Scientist: The target is an addiction module antitoxin from Gammaproteobacteria.

Target sequence: MIVRYSDAFKRQLKRLSRRYRRIRSDVQPLLDQLCDGATPGDRIQVRGHVLYKVRVKNSDATRGKSGGYRIIYYLQTESERLLVAIYSKSDQGDIPHEILLEIIEQDD

Starting nanobody: EVKLVESGGGLVQPGGSLRLSCAASGSISSLNAIGWYRQTPGKQRDLVADIFLGFLTSYGDSVKGRFTISRDNTKNTVYLQMNSLKPEDTAVYYCYGQRTSTVDYWGQGTQVTVSS

Here is the predicted structure of the unmutated complex.
């Protein structure tokens, strides 16, 4: 299984990593699952595309209760998974579907 | 399976430079992290530098500003450029790769000695 990363995801992960030191260990289990072919998370239908949203614990969050990362990914092919976006619910609300579509279209 | 082989170690004077290479026998693009640890006798291995997911670099506090990690995917190789070397940098340097939370790989190590 091949896991790829959008430009948006890379920028978001880099920004979050400056604030949250444990983000690498927090996201690693999801990366393991995707590499193994699992499709964790809730399905999101966005204009004919099926994406997945996964809640990932943020070990650095002082509250921890409603905090946490959200990771959006997309099954590009039978053997490829695209990580579309990552954000912390402590910092912002959900990403608009229009933005998710733009990220997918830019990473063909 | 990935096999990691280090090279470029040796003896260098304080203030000098060395470049370590780590050649991988398997694809380094399959690794979530690849980089360098170092160990002095009787101590645990310490992170020197690594690259996470191919783009996110991290450095140990004692080497920031002096060492630079890079990789060449076409040569399947990771490099550590070490500048302004100090006697405290003397150690065995190990190439390290992580594919999953529980699967990792270590090279055999290369000795770096900084001494006048």
């Amino acid at each position: 299984m091949i896991v790829r990363y959008s430009d948006a995801f890379k920028r978001q992960l880099k920004r979050l990593s400056r604030r949250y030191r444990r983000i690498r260990s927090d996201v690693q289990p999801l990366l393991d699952q995707l590499c193994d072919g699992a499709t964790p998370g809730d399905r999101i239908q966005v204009r004919g595309h099926v994406l997945y949203k996964v809640r990932v614990k943020n070990s650095d969050a002082t509250r921890g209760k409603s905090g946490g990362y959200r990771i959006i990914y997309y099954l590009q092919t039978e053997s490829e998974r695209l990580l579309v976006a990552i954000y912390s619910k402590s910092d912002q609300g959900d990403i608009p579907h229009e933005i998710l579509l733009e990220i997918i279209e830019q990473d063909d | 399976e990935v096999k990691l082989v280090e090279s470029g170690g040796g003896l260098v004077q304080p203030g000098g430079s060395l470049r370590l290479s780590c050649a991988a026998s398997g694809s380094i693009s399959s690794l979530n992290a690849i980089g360098w640890y170092r160990q002095t006798p009787g101590k645990q291995r310490d992170l020197v530098a690594d690259i996470f997911l191919g783009f996110l670099t991290s450095y140990g506090d004692s080497v920031k500003g002096r060492f630079t990690i890079s990789r060449d995917n076409t040569k399947n190789t990771v490099y550590l450029q070490m500048n302004s070397l100090k006697p405290e940098d003397t150690a065995v340097y190990y190439c390290y790769g992580q594919r999953t939370s529980t699967v990792d790989y270590w090279g055999q190590g290369t000795q770096v000695t900084v001494s006048s």

Colleague: All structures and binding outcomes here are computed predictions, and none is an experimental measurement.

Scientist: Numbering the nanobody straight along its chain, the first step puts phenylalanine in place of Asn32, a CDR1 residue resting against the target's Gln28. What happens?

Colleague: Predicted affinity rises, and this becomes the current lead. The ring lies against the target's Leu31 and Cys35, while the binder's Phe52 and Gln98 pick up contacts with Gln28. A large nonpolar side chain probably covers this greasy stretch of helix better than a small amide.

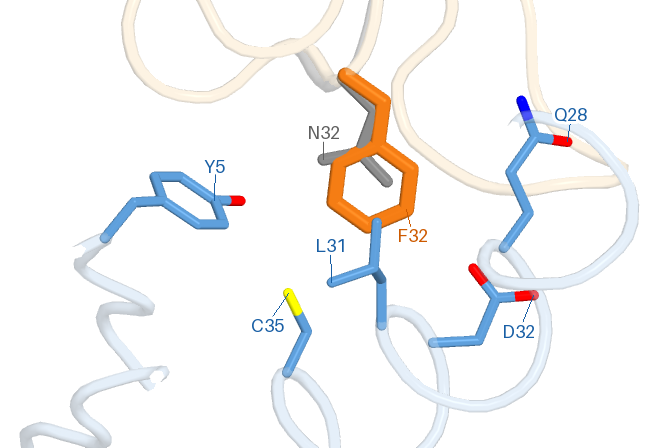
Phenylalanine in place of Asn32 near target Tyr5, Gln28, Leu31, Asp32 and Cys35, with the old side chain gray, the new one orange and target residues blue. Only one of the repeated predictions is pictured each time, with dashes for its possible hydrogen bonds; some don't hold up in repeat predictions, and the text doesn't count them.

Scientist: In CDR2, Phe55 leans on the target's Lys10 and Leu13. What about asparagine in its place?

Colleague: That is computed to be unfavorable. Asparagine still touches Lys10 and hydrogen bonds to its backbone, but gives up Leu13, and nearby contacts shuffle. The new bond apparently cannot repay the lost nonpolar cover.

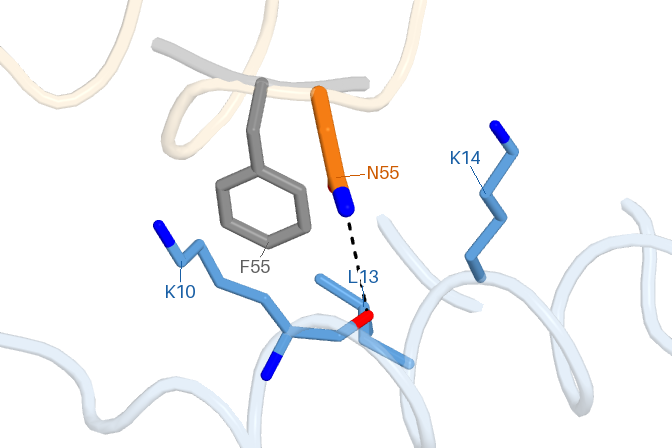
Asparagine in place of Phe55, with target Lys10, Leu13 and Lys14.

Scientist: And glutamine in place of Phe52, the CDR2 ring against the target's Arg24, Val27 and Gln28?

Colleague: Predicted binding is greatly reduced. No reliable bound arrangement emerges, so there are no new contacts to describe. The ring may be an anchor that a flexible polar chain cannot replace.

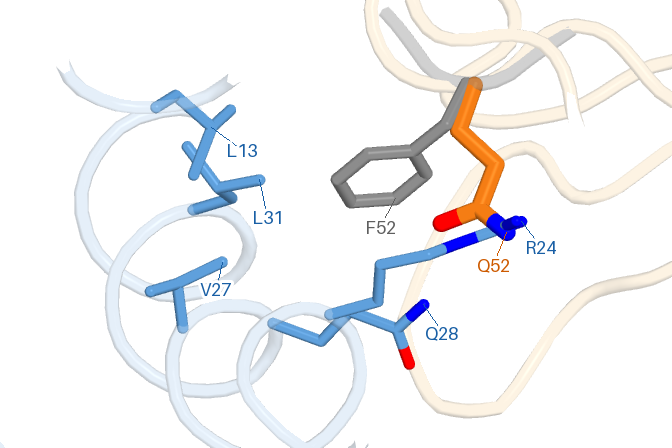
Glutamine in place of Phe52, laid onto the earlier design's pose, with target Leu13, Arg24, Val27, Gln28 and Leu31.

Scientist: In CDR3, Gln98 hydrogen bonds to the target's Gln28. How does arginine fare in its place?

Colleague: It is predicted to be helpful, and the current lead now carries Phe32 and Arg98. Yet the arginine only grazes Gln28, and the binder's Phe52 loses its hold on that residue, so the contacts do not explain the gain.

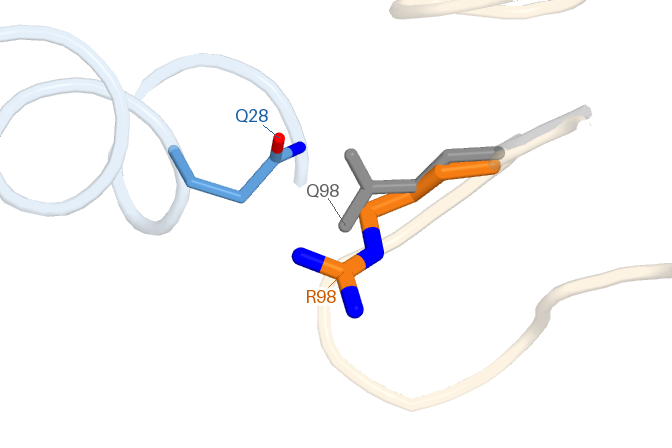
Arginine in place of Gln98, with target Gln28.

Scientist: Ser30 in CDR1 has no consistent contact with the target. What does arginine in its place do?

Colleague: Predicted binding is essentially unchanged, so the lead keeps serine. Arginine brushes the target's Ile2, and the binder's Phe32 slips off Cys35. This position probably lies too near the rim to contribute much.

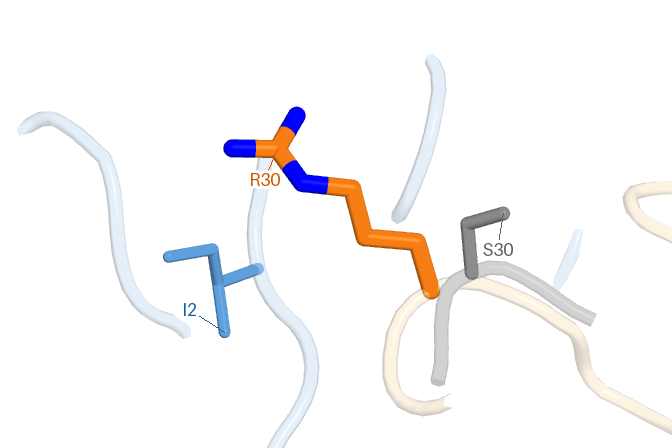
Arginine in place of Ser30, with target Ile2.

Scientist: In the current lead, Phe52 touches the target's Leu13, Arg24 and Val27. What about glutamine in its place again, now alongside Arg98?

Colleague: The variant is expected to be a much weaker binder. Once more it cannot be placed on the target with confidence, which suggests Arg98 does not make the ring dispensable.

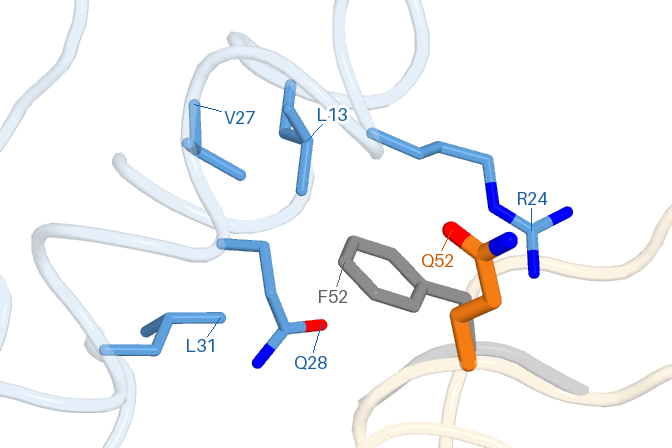
Glutamine in place of Phe52, overlaid on the earlier design's pose, with target Leu13, Arg24, Val27, Gln28 and Leu31.

Scientist: Suppose leucine goes in place of Arg98, which only skims the target's Gln28?

Colleague: Predicted affinity falls. Leucine skims Gln28 too, and the binder's Phe52 regains contact there. The contacts say little, though arginine's reach or polar tip may matter beside the target's amide.

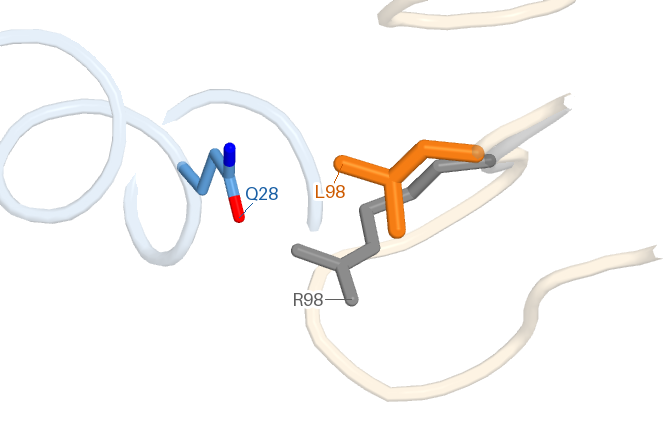
Leucine in place of Arg98, with target Gln28.

Scientist: Ser101 in CDR3 hydrogen bonds to the target's Asp32 through both backbone and side chain. And with phenylalanine in its place?

Colleague: That is predicted to be very harmful. The backbone bond survives and the ring meets the target's Gln28, but the side-chain bond is gone. A small hydroxyl likely suits the carboxylate far better than a bulky ring with no donor.

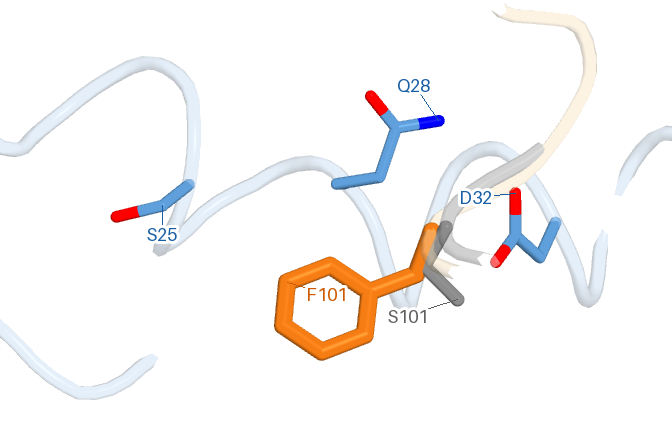
Phenylalanine in place of Ser101, with target Ser25, Gln28 and Asp32.

Scientist: The next step puts glutamate in place of Leu56, a CDR2 residue lying against the target's Leu13 and Lys14. What follows?

Colleague: Predicted affinity falls sharply. Glutamate hydrogen bonds to the target's Ser17 and, through its backbone, to Arg24, but leucine's packing disappears, as does the bond from the binder's Ser58 to Arg24. Despite the positive charges nearby, this spot seems to need nonpolar contact. Lysine and arginine have hydrocarbon stems that a leucine can rest on.

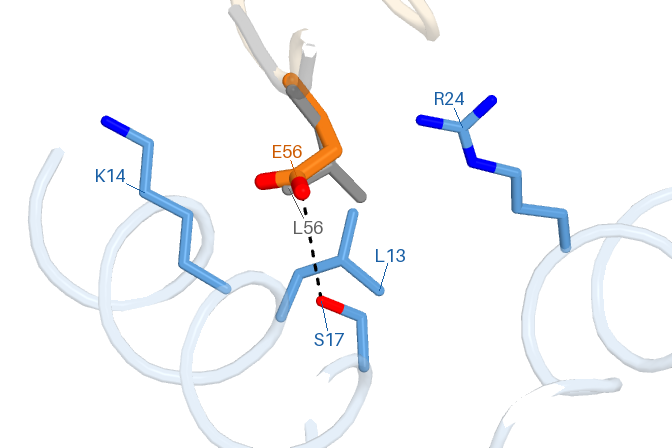
Glutamate in place of Leu56, with target Leu13, Lys14, Ser17 and Arg24.

Scientist: What about valine in place of Ala33, a CDR1 residue that hardly reaches the target's Arg24?

Colleague: Predicted binding is improved, and Val33 joins Phe32 and Arg98 in the current lead. Valine touches Arg24 just as lightly, but the binder's Arg98 now hydrogen bonds to Gln28. The benefit may be indirect, with the branched side chain steadying the neighboring loops.

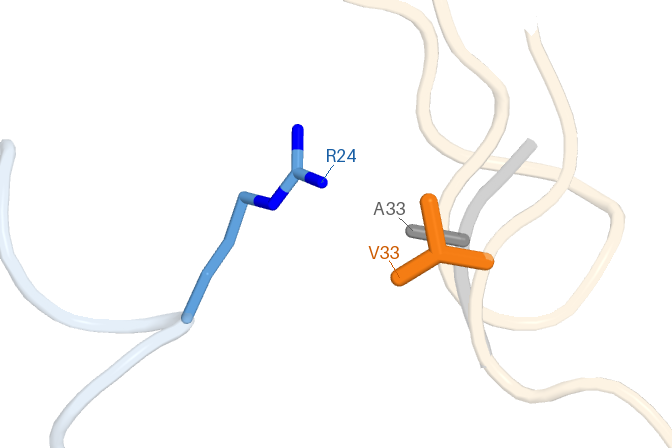
Valine in place of Ala33, with target Arg24.

Scientist: The lead's Phe52 now sits against the target's Arg24 and Leu31. How does tyrosine do in its place?

Colleague: It is computed to be unfavorable. The ring keeps Arg24 but trades Leu31 for Leu13, and the binder's Leu56 loses Ser17. The added hydroxyl perhaps nudges the ring out of a snug, largely nonpolar seat.

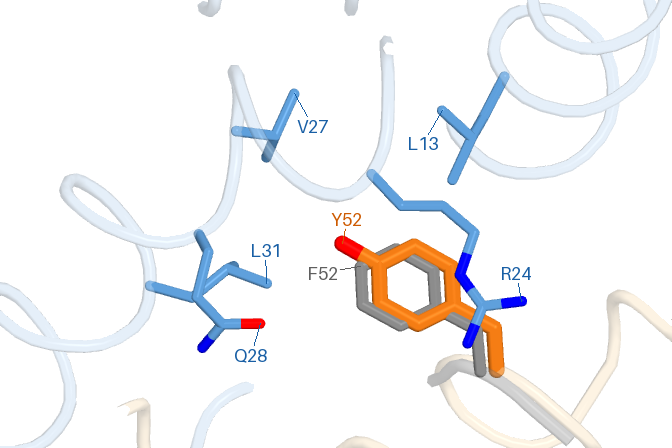
Tyrosine in place of Phe52, with target Leu13, Arg24, Val27, Gln28 and Leu31.

Scientist: And asparagine in place of Arg98, which now has that hydrogen bond to the target's Gln28?

Colleague: Predicted binding is strongly reduced. Asparagine makes only glancing contact with Gln28. The binder's Phe32 gains Gln28 but loses Val3, and Phe52 loses Leu31. Polarity alone seems insufficient here, since asparagine is probably too short to make the bond.

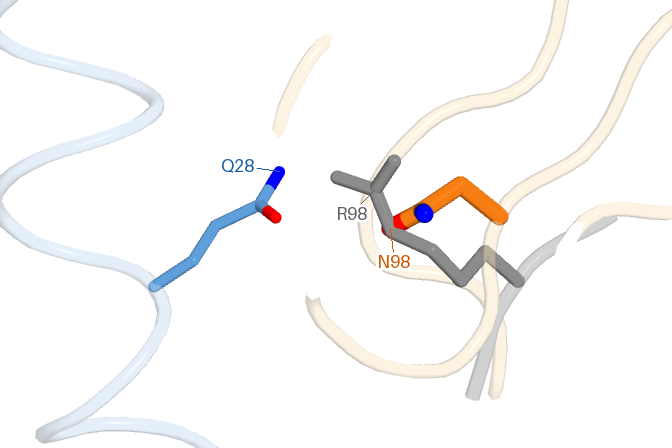
Asparagine in place of Arg98, with target Gln28.

Scientist: Leu56 in this lead rests on the target's Lys14, Ser17 and Arg24. What does glutamine in its place give?

Colleague: A design expected to be a far weaker binder. Glutamine hydrogen bonds to Ser17 but loses the packing. Since the neutral amide suffers as glutamate does, the likely problem is the missing hydrophobic side chain more than charge.

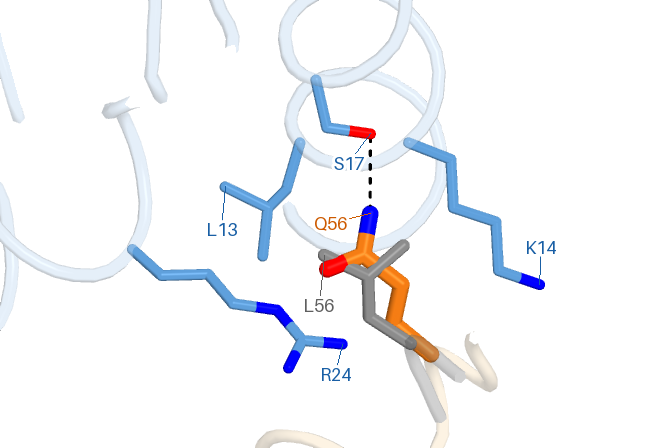
Glutamine in place of Leu56, with target Leu13, Lys14, Ser17 and Arg24.

Scientist: Leu53 in CDR2 touches Tyr5 on a target strand and Leu31 on a helix. What about proline in its place?

Colleague: The edit is computed to be highly unfavorable, and the complex has no dependable predicted arrangement. Proline shortens the side chain and restricts the backbone, so lost packing, a distorted loop or both could be responsible.

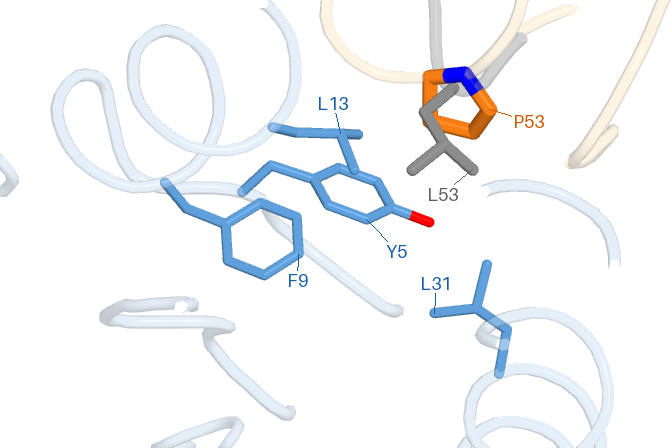
Proline in place of Leu53, with target Tyr5, Phe9, Leu13 and Leu31.

Scientist: Thr100 in CDR3 lies against the target's Cys35. How about phenylalanine in its place?

Colleague: Predicted affinity falls. The ring only brushes the target's Gln28, Asp32 and Cys35. Elsewhere the binder gains contacts with Gln28 and Tyr5 but loses others with Val3, Leu31 and Ser17. The extra bulk seems to shift the interface without finding a seat of its own.

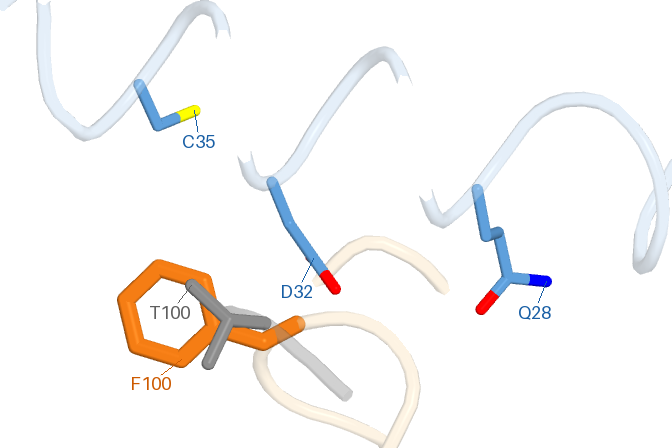
Phenylalanine in place of Thr100, with target Gln28, Asp32 and Cys35.

Scientist: What happens with tryptophan in place of Phe55, which still rests on the target's Lys10 and Leu13?

Colleague: Predicted binding is much reduced. Tryptophan touches the same residues, but the binder's Phe32 loses Val3 and Leu56 loses Ser17. The larger ring may unsettle the overall fit. Together with the asparagine result, this suggests that both size and nonpolar character matter.

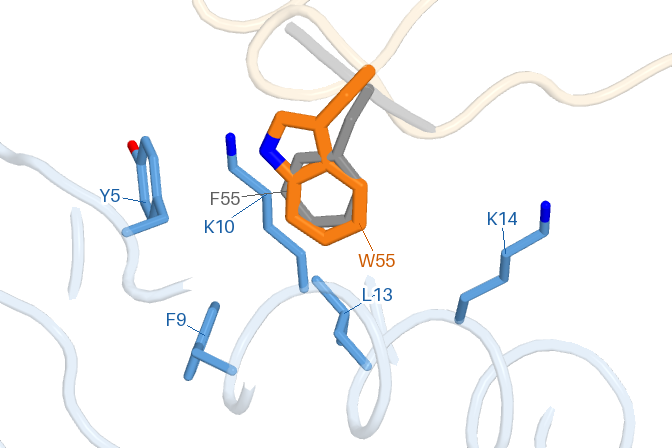
Tryptophan in place of Phe55, with target Tyr5, Phe9, Lys10, Leu13 and Lys14.

Scientist: Asp50 in CDR2 forms a salt bridge with the target's Arg24. And with leucine in its place?

Colleague: That is predicted to be severely harmful, leaving no trustworthy model of the complex. Leucine is similar in size but uncharged, so it probably leaves Arg24 surrounded by binder residues without a counter-charge.

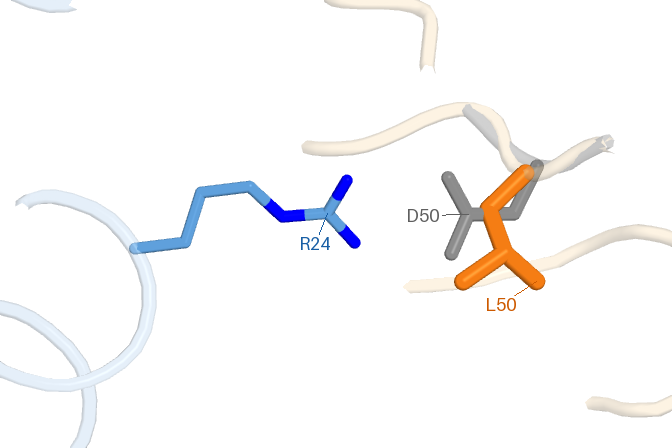
Leucine in place of Asp50, laid onto the earlier design's pose, with target Arg24.

Scientist: What about isoleucine in place of Phe52, against the target's Arg24 and Leu31?

Colleague: Predicted affinity drops steeply, and how the variant would sit is uncertain. Being hydrophobic is apparently not enough. A flat ring can lie along an arginine in a way that a branched chain cannot, which may be why tyrosine at least keeps that contact.

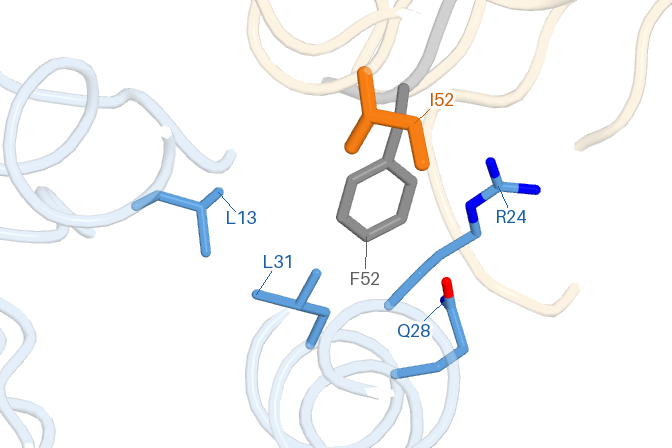
Isoleucine in place of Phe52, with target Leu13, Arg24, Gln28 and Leu31.

Scientist: Which design comes out best overall?

Colleague: The one with phenylalanine in place of Asn32, valine in place of Ala33 and arginine in place of Gln98. It is expected to be a much stronger binder than the starting nanobody, and its interface is predicted with confidence.

Final sequence: EVKLVESGGGLVQPGGSLRLSCAASGSISSLFVIGWYRQTPGKQRDLVADIFLGFLTSYGDSVKGRFTISRDNTKNTVYLQMNSLKPEDTAVYYCYGRRTSTVDYWGQGTQVTVSS

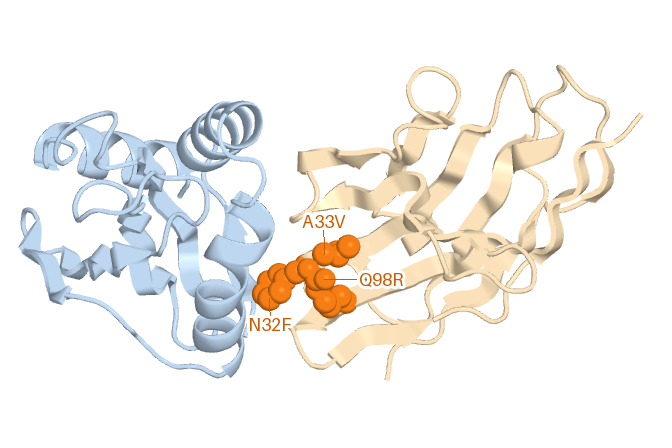
The whole final complex, with the target pale blue, the binder pale orange and the side chains that differ from the start as orange spheres.

Scientist: So what does this target want from a binder?

Colleague: The predictions favor a close fit around the target's Arg24, with the binder's Asp50 supplying the charge, Ser58 a hydrogen bond and Phe52 a plain aromatic ring. Around that, they favor nonpolar side chains of matching size: Phe32 on the target's Val3, Leu31 and Cys35, Leu53 on Tyr5 and Leu31, Phe55 on Lys10 and Leu13, and Leu56 on Lys14, Ser17 and Arg24. Valine is preferred to alanine at binder position 33, perhaps as support.

In CDR3, they favor long, polar Arg98 toward the target's Gln28, compact Thr100 against Cys35, and the hydroxyl of Ser101 on Asp32.

They disfavor removing the binder's charge at 50, any of the tried substitutes for Phe52, proline at 53, shorter side chains at 98 and extra bulk at 55, 100 or 101. They also argue against trading packing for polar groups at 55 or 56, where even a new hydrogen bond comes with weaker predicted binding.